The target is the RNA-binding protein Hfq.

Target sequence: MAKGQSLQDPFLNALRRERIPVSIYLVNGIKLQGQIESFDQFVILLKNTVNQMVYKHAISTVVPARPVSHHSGDRPASDRPAEKSEE

Starting nanobody, numbered sequentially along its chain: QVQLVESGGGLVQAGGSLRLSCTASGRTFSLSYMAWFRQAPGKERDRVSAINLKNGDTWYHDSVKGRFTISRDNAKNTVYLQMNSLKPEDTAVYYCAALKVVDPGGYIFRIYWGQGTQVTVSS

Predicted structure:
């Protein structure tokens, strides 16, 4: 997997394992909601009432409904992870 | 509104071959892709291969490249997965999926699932 792809790293695995509801915001302004069922290099399978697959390259940000409970190294040690406007 | 029926699963020795079939019925004219996923016990459902129903472009997971081939018969609304050089780690329930694009940009797909067919590869 190529470097610099934080959305495919332990963060996505934690969301999937813990079944944390997410909001997925696309670059074109569309918002999706559901739980991450699985993902690979290019797509995310989103479990919701209709079940969807979405291309990762179209995603601006993934916002968990609640904090990831344990994500070793998940929050960068750099700064304030929760309040930054990173997307 | 789209129904999928898989067939062709079974028990096979390592190194052997199987050919899976998946036939779509219902409102199939709006489908963009058909795909194969698989789910081994205790694991997630992973995408194995896909085919673009308009232009025929194919995609393969790295773990199956060179061994598996997806193909289609548009007249029968059927896709096939030819699985060669099978390994015990290929053991899984294989699911056919049909994908309908639901946004103008082509980024989001509705998934219709088949019921799955078991493939077991013994050593």
């Amino acid at each position: 997997m190529a470097k610099g792809q934080s959305l495919q790293d332990p963060f996505l695995n934690a969301l999937r394992r813990e079944r944390i509801p997410v909001s997925i915001y696309l670059v074109n302004g569309i918002k999706l909601q559901g739980q991450i069922e699985s993902f690979d290099q290019f797509v995310i399978l989103l479990k919701n009432t209709v079940n969807q697959m979405v291309y990762k390259h179209a995603i601006s940000t993934v916002v968990p409904a609640r904090p990831v409970s344990h994500h070793s190294g998940d929050r960068p040690a750099s700064d304030r992870p929760a309040e930054k406007s990173e997307e | 509104q789209v129904q999928l029926v898989e067939s062709g699963g079974g028990l096979v020795q390592a190194g052997g071959s199987l050919r899976l079939s998946c036939t779509a019925s219902g409102r199939t004219f709006s489908l963009s892709y058909m795909a194969w996923f698989r789910q081994a016990p205790g694991k997630e459902r992973d995408r194995v291969s896909a085919i673009n129903l308009k232009n025929g472009d194919t995609w393969y997971h790295d773990s199956v490249k060179g061994r598996f081939t997806i193909s289609r018969d548009n007249a029968k609304n059927t896709v096939y997965l030819q699985m060669n050089s099978l390994k015990p780690e290929d053991t899984a329930v294989y699911y056919c999926a049909a994908l309908k694009v639901v946004d103008p940009g082509g980024y989001i797909f509705r998934i219709y699932w088949g019921q799955g067919t078991q493939v077991t590869v013994s050593s």

All structures and binding effects described here are inferred by computation, not observed in experiments.

Q: In the binder's CDR3 loop, Phe109 lies against Hfq's Met53 and Tyr55, and Ile111 against its Leu45, Gln52 and Met53. What do the swaps F109N and I111V do?

A: They are predicted to destabilize the complex greatly, leaving no reliable binding arrangement. Both remove nonpolar surface, which may be needed to cover these target strands. The starting design remains the running best.

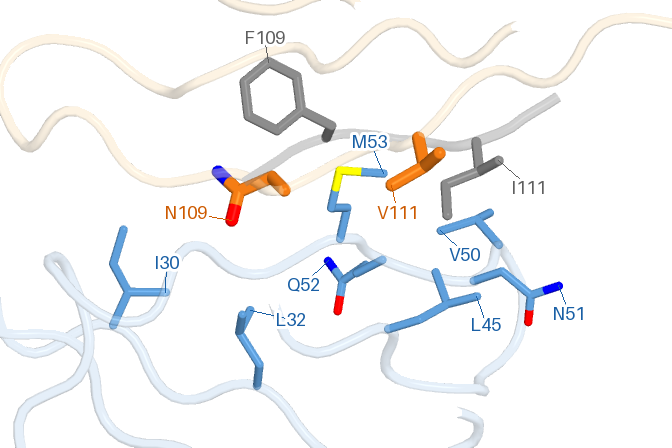
F109N and I111V near Hfq's Leu45 and Met53, with old side chains gray, new ones orange and target residues blue. Each close-up shows one of several predicted models, with close polar atoms joined by dashes; some don't hold up in repeat predictions, and the text doesn't count them.

Q: The binder's Gly105 makes no steady contact, while Tyr107 touches Hfq's Ala58 and hydrogen-bonds to its Tyr55, backbone to backbone. What about G105E with Y107F?

A: Computed binding goes up, and both swaps enter the running best. Glu105 hydrogen-bonds to Hfq's Asn28, and Phe107 keeps the old contacts while adding Val27 and Asn28. Engaging this target loop probably outweighs a lost bond between the binder's Arg110 and Hfq's Val50 backbone, though neither swap can be credited alone.

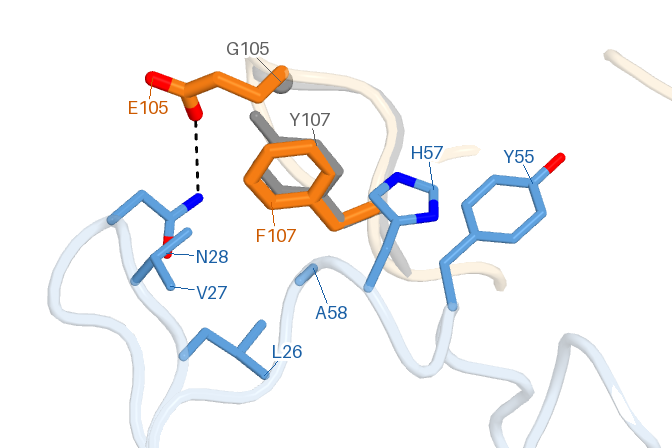
G105E and Y107F beside Hfq's Val27, Asn28 and Ala58.

Q: Phe107 now meets Hfq's Val27, Asn28 and Ala58, and Phe109 its Met53 and Tyr55. How do F107W and F109I fare?

A: By the model, this variant is far less likely to bind. Both new residues keep the same partners, but Glu105 loses its hydrogen bond, and the binder's Trp59 and Leu99 leave Hfq's Phe42 and Met53, respectively. The altered shapes may unsettle their neighbours.

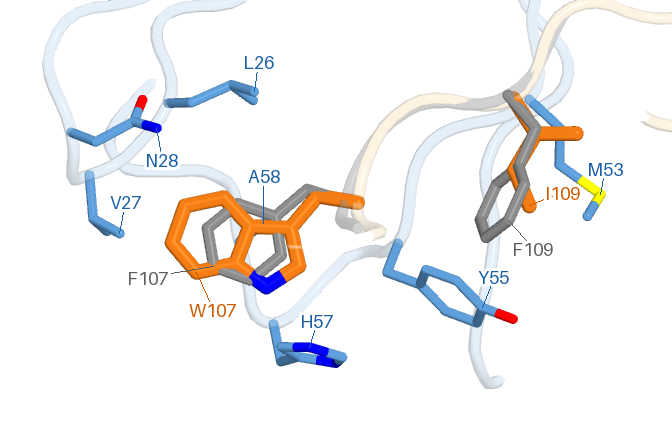
F107W and F109I with Hfq's Asn28, Met53 and Tyr55.

Q: What if F107Y restores tyrosine beside Hfq's Ala58, while I111G removes the side chain resting on its Leu45?

A: Computed binding drops sharply. The binder shifts, leaving Tyr107 grazing Hfq's Leu26 and Gln52, Gly111 grazing His57 and Ala58, and Glu105 no longer resting on Asn28. Since the starting design accommodated Tyr107, losing a hydrophobic anchor at 111 is the likelier cause.

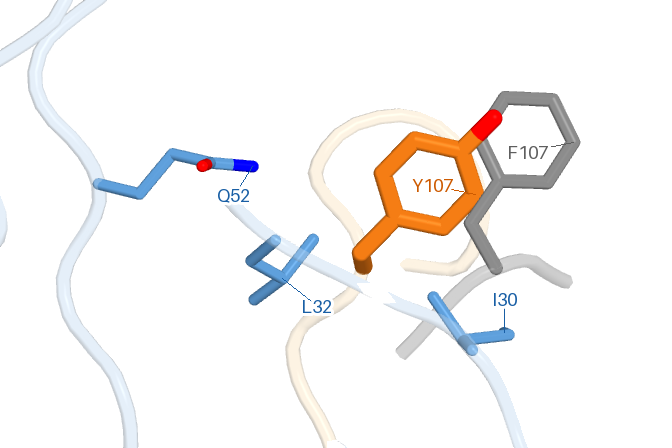
F107Y near Hfq's Ile30, Leu32 and Gln52, with the earlier binder overlaid on the variant's pose.

Q: Phe107 reaches Hfq's Val27 and Asn28, whereas Arg110 only brushes its Val50 and Asn51. What follows from F107L and R110L?

A: The pair is predicted to destabilize the complex severely. Leu110 settles against Val50, but Leu107 loses Val27 and Asn28, retaining Ala58 and the backbone bond. Leucine may be too small to replace the ring.

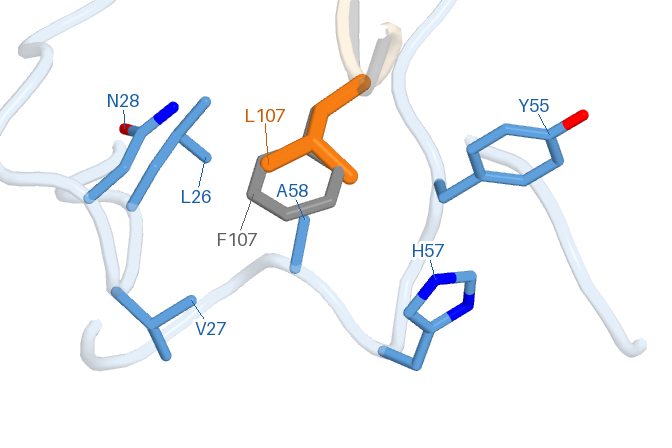
F107L beside Hfq's Val27, Asn28 and Ala58.

Q: The binder's Ile108 sits among Hfq's Leu26, Ile30, Leu32 and Gln52, and Arg110 skims its Val50. What happens with I108W and R110Y?

A: The model finds binding much less likely and cannot place the binder with confidence. Two bulky rings may crowd the edge of the target's strands.

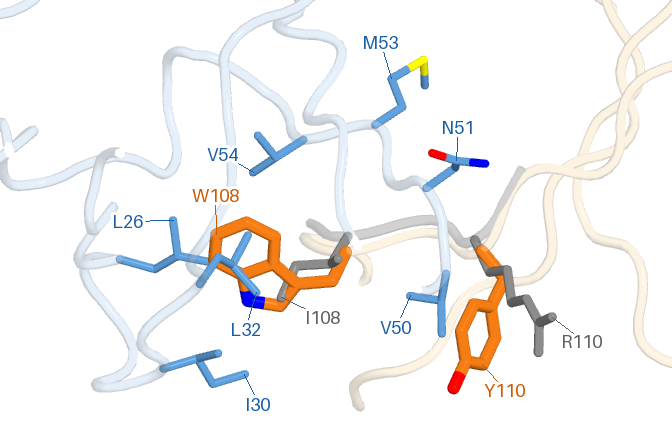
I108W and R110Y near Hfq's Leu32 and Val50, overlaid on the earlier pose.

Q: Tyr33, in CDR1, hardly reaches Hfq's Tyr55, to which Phe107 makes its backbone bond. How does the design respond to Y33F and F107P?

A: Computed binding falls steeply, with no dependable pose. Proline lacks a backbone NH and restricts the chain's shape, so it could disrupt pairing with the target strand.

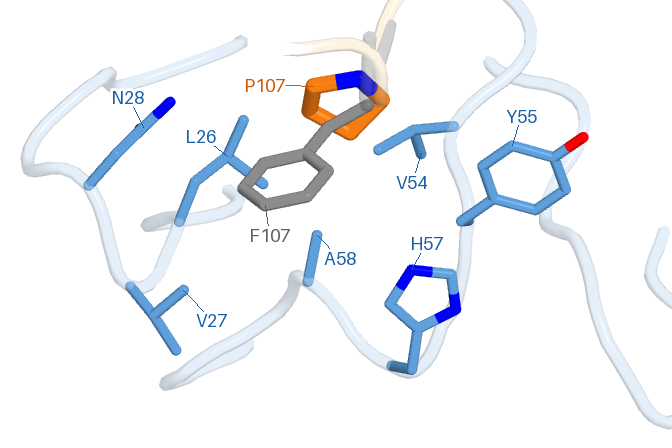
F107P with Hfq's Val27, Tyr55 and Ala58.

Q: Glu105 hydrogen-bonds to Hfq's Asn28, and Ile111 covers its Leu45 and Met53. What comes of E105T with I111Q?

A: A large destabilization is predicted, and the binder's position becomes uncertain. Threonine may be too short to reach Asn28, while glutamine would bring a polar amide onto a greasy surface.

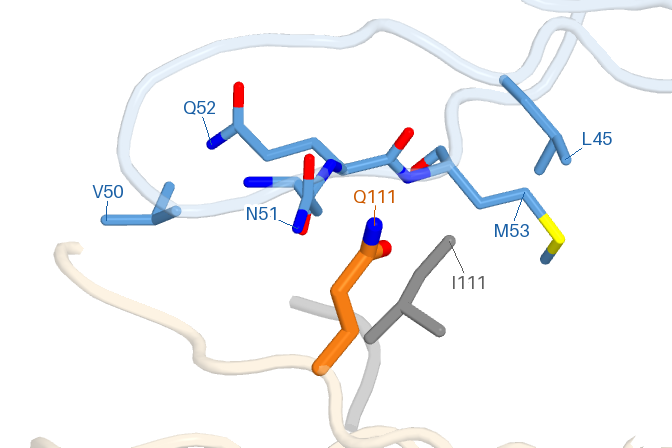
I111Q near Hfq's Leu45 and Met53, overlaid on the earlier pose.

Q: Phe109 and Ile111 both touch Hfq's Met53. What is the effect of the conservative swaps F109Y and I111L?

A: Binding becomes far less likely in the model, which settles on no clear arrangement. An added hydroxyl and a relocated branch are small changes, suggesting that at least one of these sites demands a close fit.

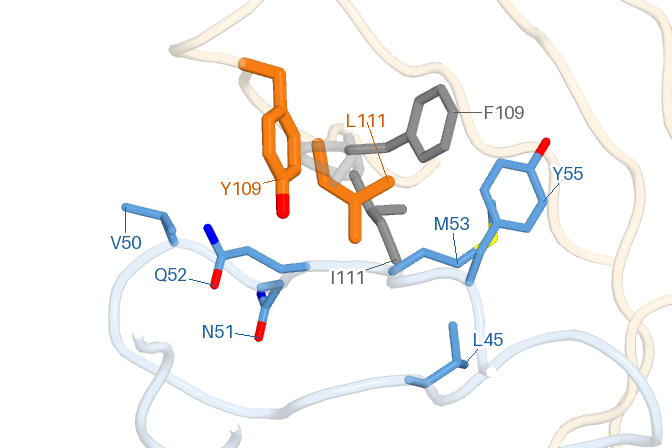
F109Y and I111L near Hfq's Leu45, Met53 and Tyr55, overlaid on the earlier pose.

Q: Tyr33 grazes Hfq's Tyr55, and Phe109 lies firmly against it. Where do Y33N and F109W lead?

A: Computed binding goes down. Asn33 makes no lasting contact, while Trp109 preserves the packing and the backbone bond to Hfq's Met53. A larger ring apparently fits, and these contacts do not clearly explain the decline.

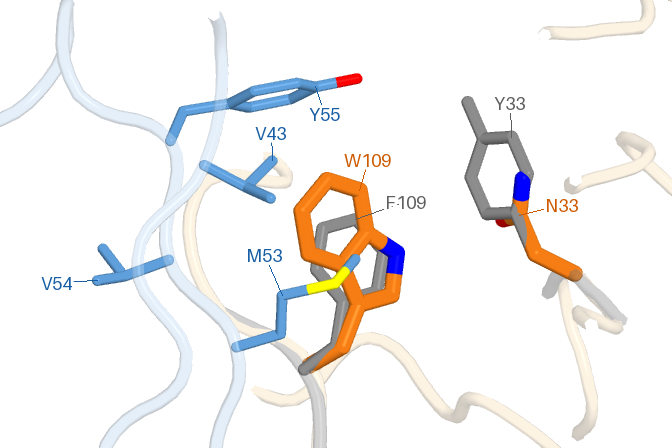
Y33N and F109W with Hfq's Met53 and Tyr55.

Q: The binder's Gly106 lightly touches Hfq's Tyr55, next to Phe107 on its Ala58. What about G106R with F107Y?

A: This step is predicted to destabilize the complex heavily, and no trustworthy pose emerges. Tyrosine has fitted at 107 before, so the loop may need glycine's small size or flexibility at 106.

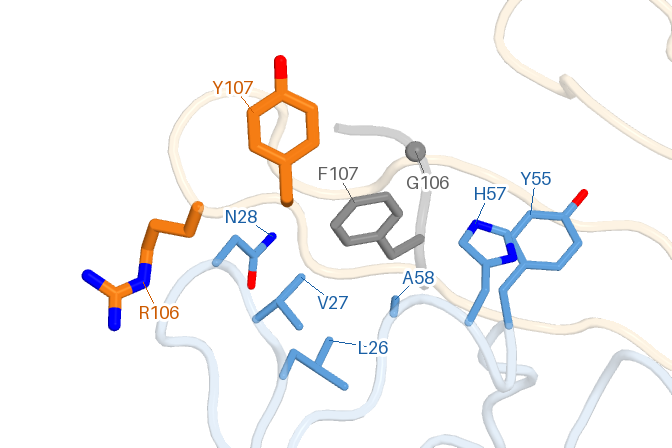
G106R and F107Y near Hfq's Tyr55 and Ala58, overlaid on the earlier pose.

Q: The binder's Asp103 skims Hfq's Asn28 and Ile30, while Ile111 presses on its Leu45. How do D103Q and I111Y turn out?

A: The variant is much less likely to bind, by the model, and its placement is unresolved. Tyrosine may overfill the space at 111, although removing the charge at 103 could also matter.

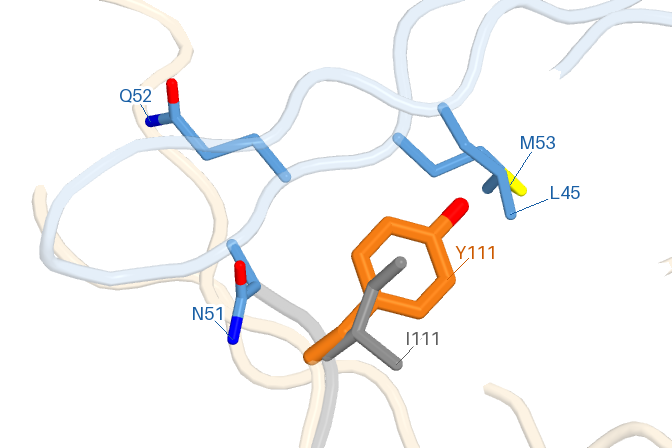
I111Y near Hfq's Leu45 and Met53, overlaid on the earlier pose.

Q: Leu99, in CDR3, touches Hfq's Met53, and Phe107 spans its Val27, Asn28 and Ala58. What do L99Y and F107M bring?

A: They bring a large fall in computed binding. Tyr99 still meets Met53, and Met107 loses only Val27. A flexible chain may fit less snugly than a flat ring, but the contacts explain little of so large a drop.

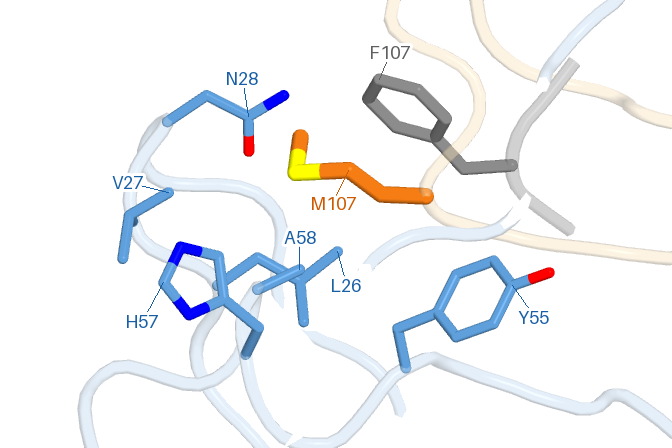
F107M beside Hfq's Val27, Asn28 and Ala58.

Q: Phe109 rests on Hfq's Tyr55, and Ile111 on its Leu45 and Met53. What if F109Y is paired with I111K?

A: The complex is predicted to be greatly destabilized, with no convincing pose. Burying lysine's charge would probably be costly, yet F109Y also fared badly alongside uncharged leucine, so charge need not be the cause.

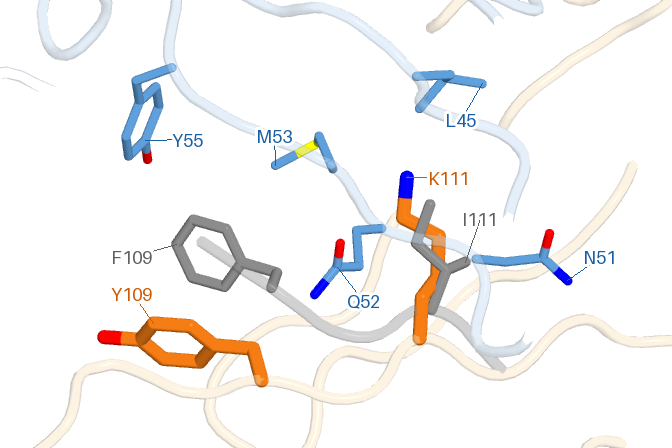
F109Y and I111K near Hfq's Leu45, Met53 and Tyr55, overlaid on the earlier pose.

Q: Leu99 contacts Hfq's Met53, and Glu105 both bonds to and leans on its Asn28. What changes with L99F and E105N?

A: The model makes binding less likely. Phe99 keeps Met53, and Asn105 keeps the hydrogen bond but loses the packing. Glutamate's extra length or charge may help here.

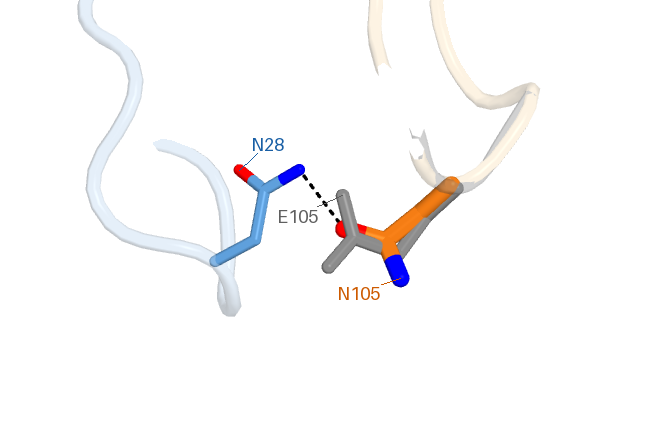
E105N beside Hfq's Asn28.

Q: The binder's Val102 only brushes Hfq's Gln52, and Ile108 contacts its Leu26, Ile30, Leu32 and Gln52. What results from V102E and I108V?

A: They are predicted to stabilize the complex, and both join the running best. Glu102 hydrogen-bonds to Gln52, while the smaller Val108 retains just Leu32 and Gln52. The binder's Asp103 now bonds to Hfq's Asn28 and rests on Ile30. The polar gains plausibly offset the reduced packing, though the swaps' separate effects are unknown.

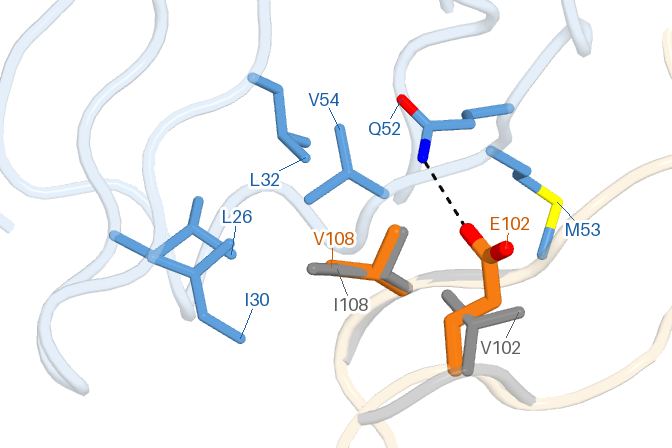
V102E and I108V with Hfq's Ile30, Leu32 and Gln52.

Q: In this running best, Glu105 bonds to Hfq's Asn28 and Arg110 lies against its Val50. How do E105Y and R110I compare?

A: Computed binding goes down a long way. Tyr105 touches Asn28 without a hydrogen bond, Asp103 loses its bond there too, and Ile110 merely grazes Hfq's Asn51. Leaving Asn28 without these polar partners probably contributes.

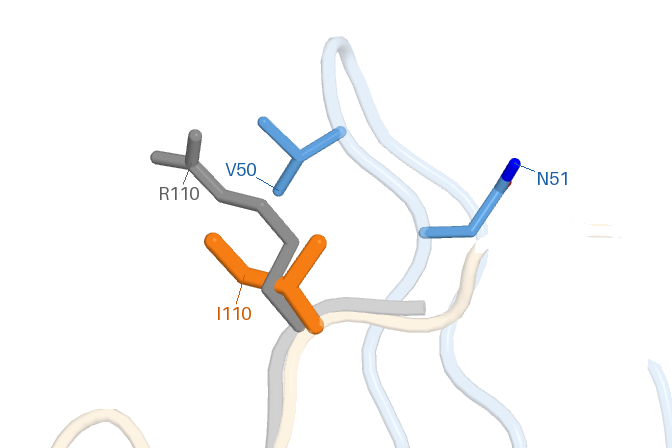
R110I beside Hfq's Val50 and Asn51.

Q: Asp103 engages Hfq's Asn28 and Ile30, and Val108 its Leu32 and Gln52. What do D103N and V108Y do?

A: The pair is predicted to destabilize the complex. Tyr108 spreads over Hfq's Leu26, Ile30, Leu32 and Val54, but Asn103 scarcely reaches Asn28, and Glu105 loses its bond there. Broader hydrophobic contact seems not to repay the lost hydrogen bonds.

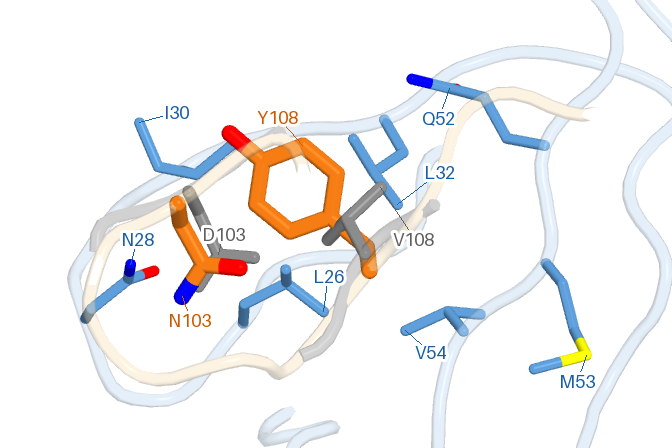
D103N and V108Y with Hfq's Asn28, Ile30 and Leu32.

Q: Which design is best overall?

A: The one carrying V102E, G105E, Y107F and I108V, which by the model is far more likely to bind than the starting design.

Final sequence: QVQLVESGGGLVQAGGSLRLSCTASGRTFSLSYMAWFRQAPGKERDRVSAINLKNGDTWYHDSVKGRFTISRDNAKNTVYLQMNSLKPEDTAVYYCAALKVEDPEGFVFRIYWGQGTQVTVSS

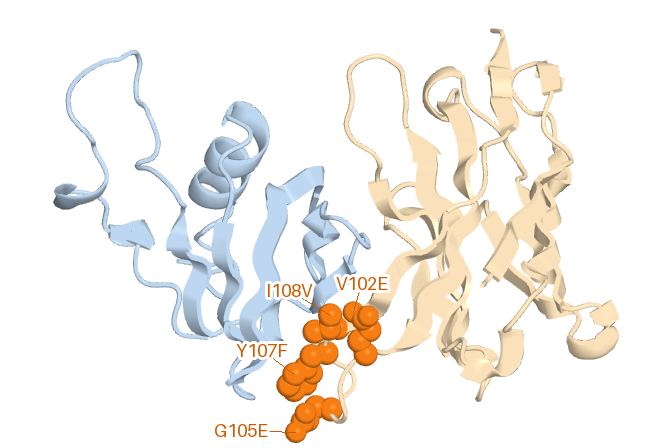
The final complex, with Hfq pale blue, the binder pale orange and changed side chains as orange spheres.

Q: What does Hfq want from a binder?

A: The predictions favor a CDR3 that pairs with the target's backbone, joining binder positions 107, 109 and 111 to Hfq's Tyr55, Met53 and Asn51. They favor phenylalanine at 107 and 109, isoleucine at 111, a compact hydrophobic residue at 108 and leucine at 99. Nearby, acidic side chains suit the target's amides: Glu102 for Gln52, and Asp103 and Glu105 for Asn28.

The framework, never varied here, adds Phe37 and Trp113 against Hfq's Leu45, and salt bridges from Glu44 and Arg47 to its Arg16 and Asp40, respectively.

The predictions argue against replacing Ile111, Gly106 or Arg110, putting proline at 107 or large rings at 108, and giving up hydrogen bonds to Hfq's Asn28. Because every swap came with a partner, these preferences for individual positions remain inferences.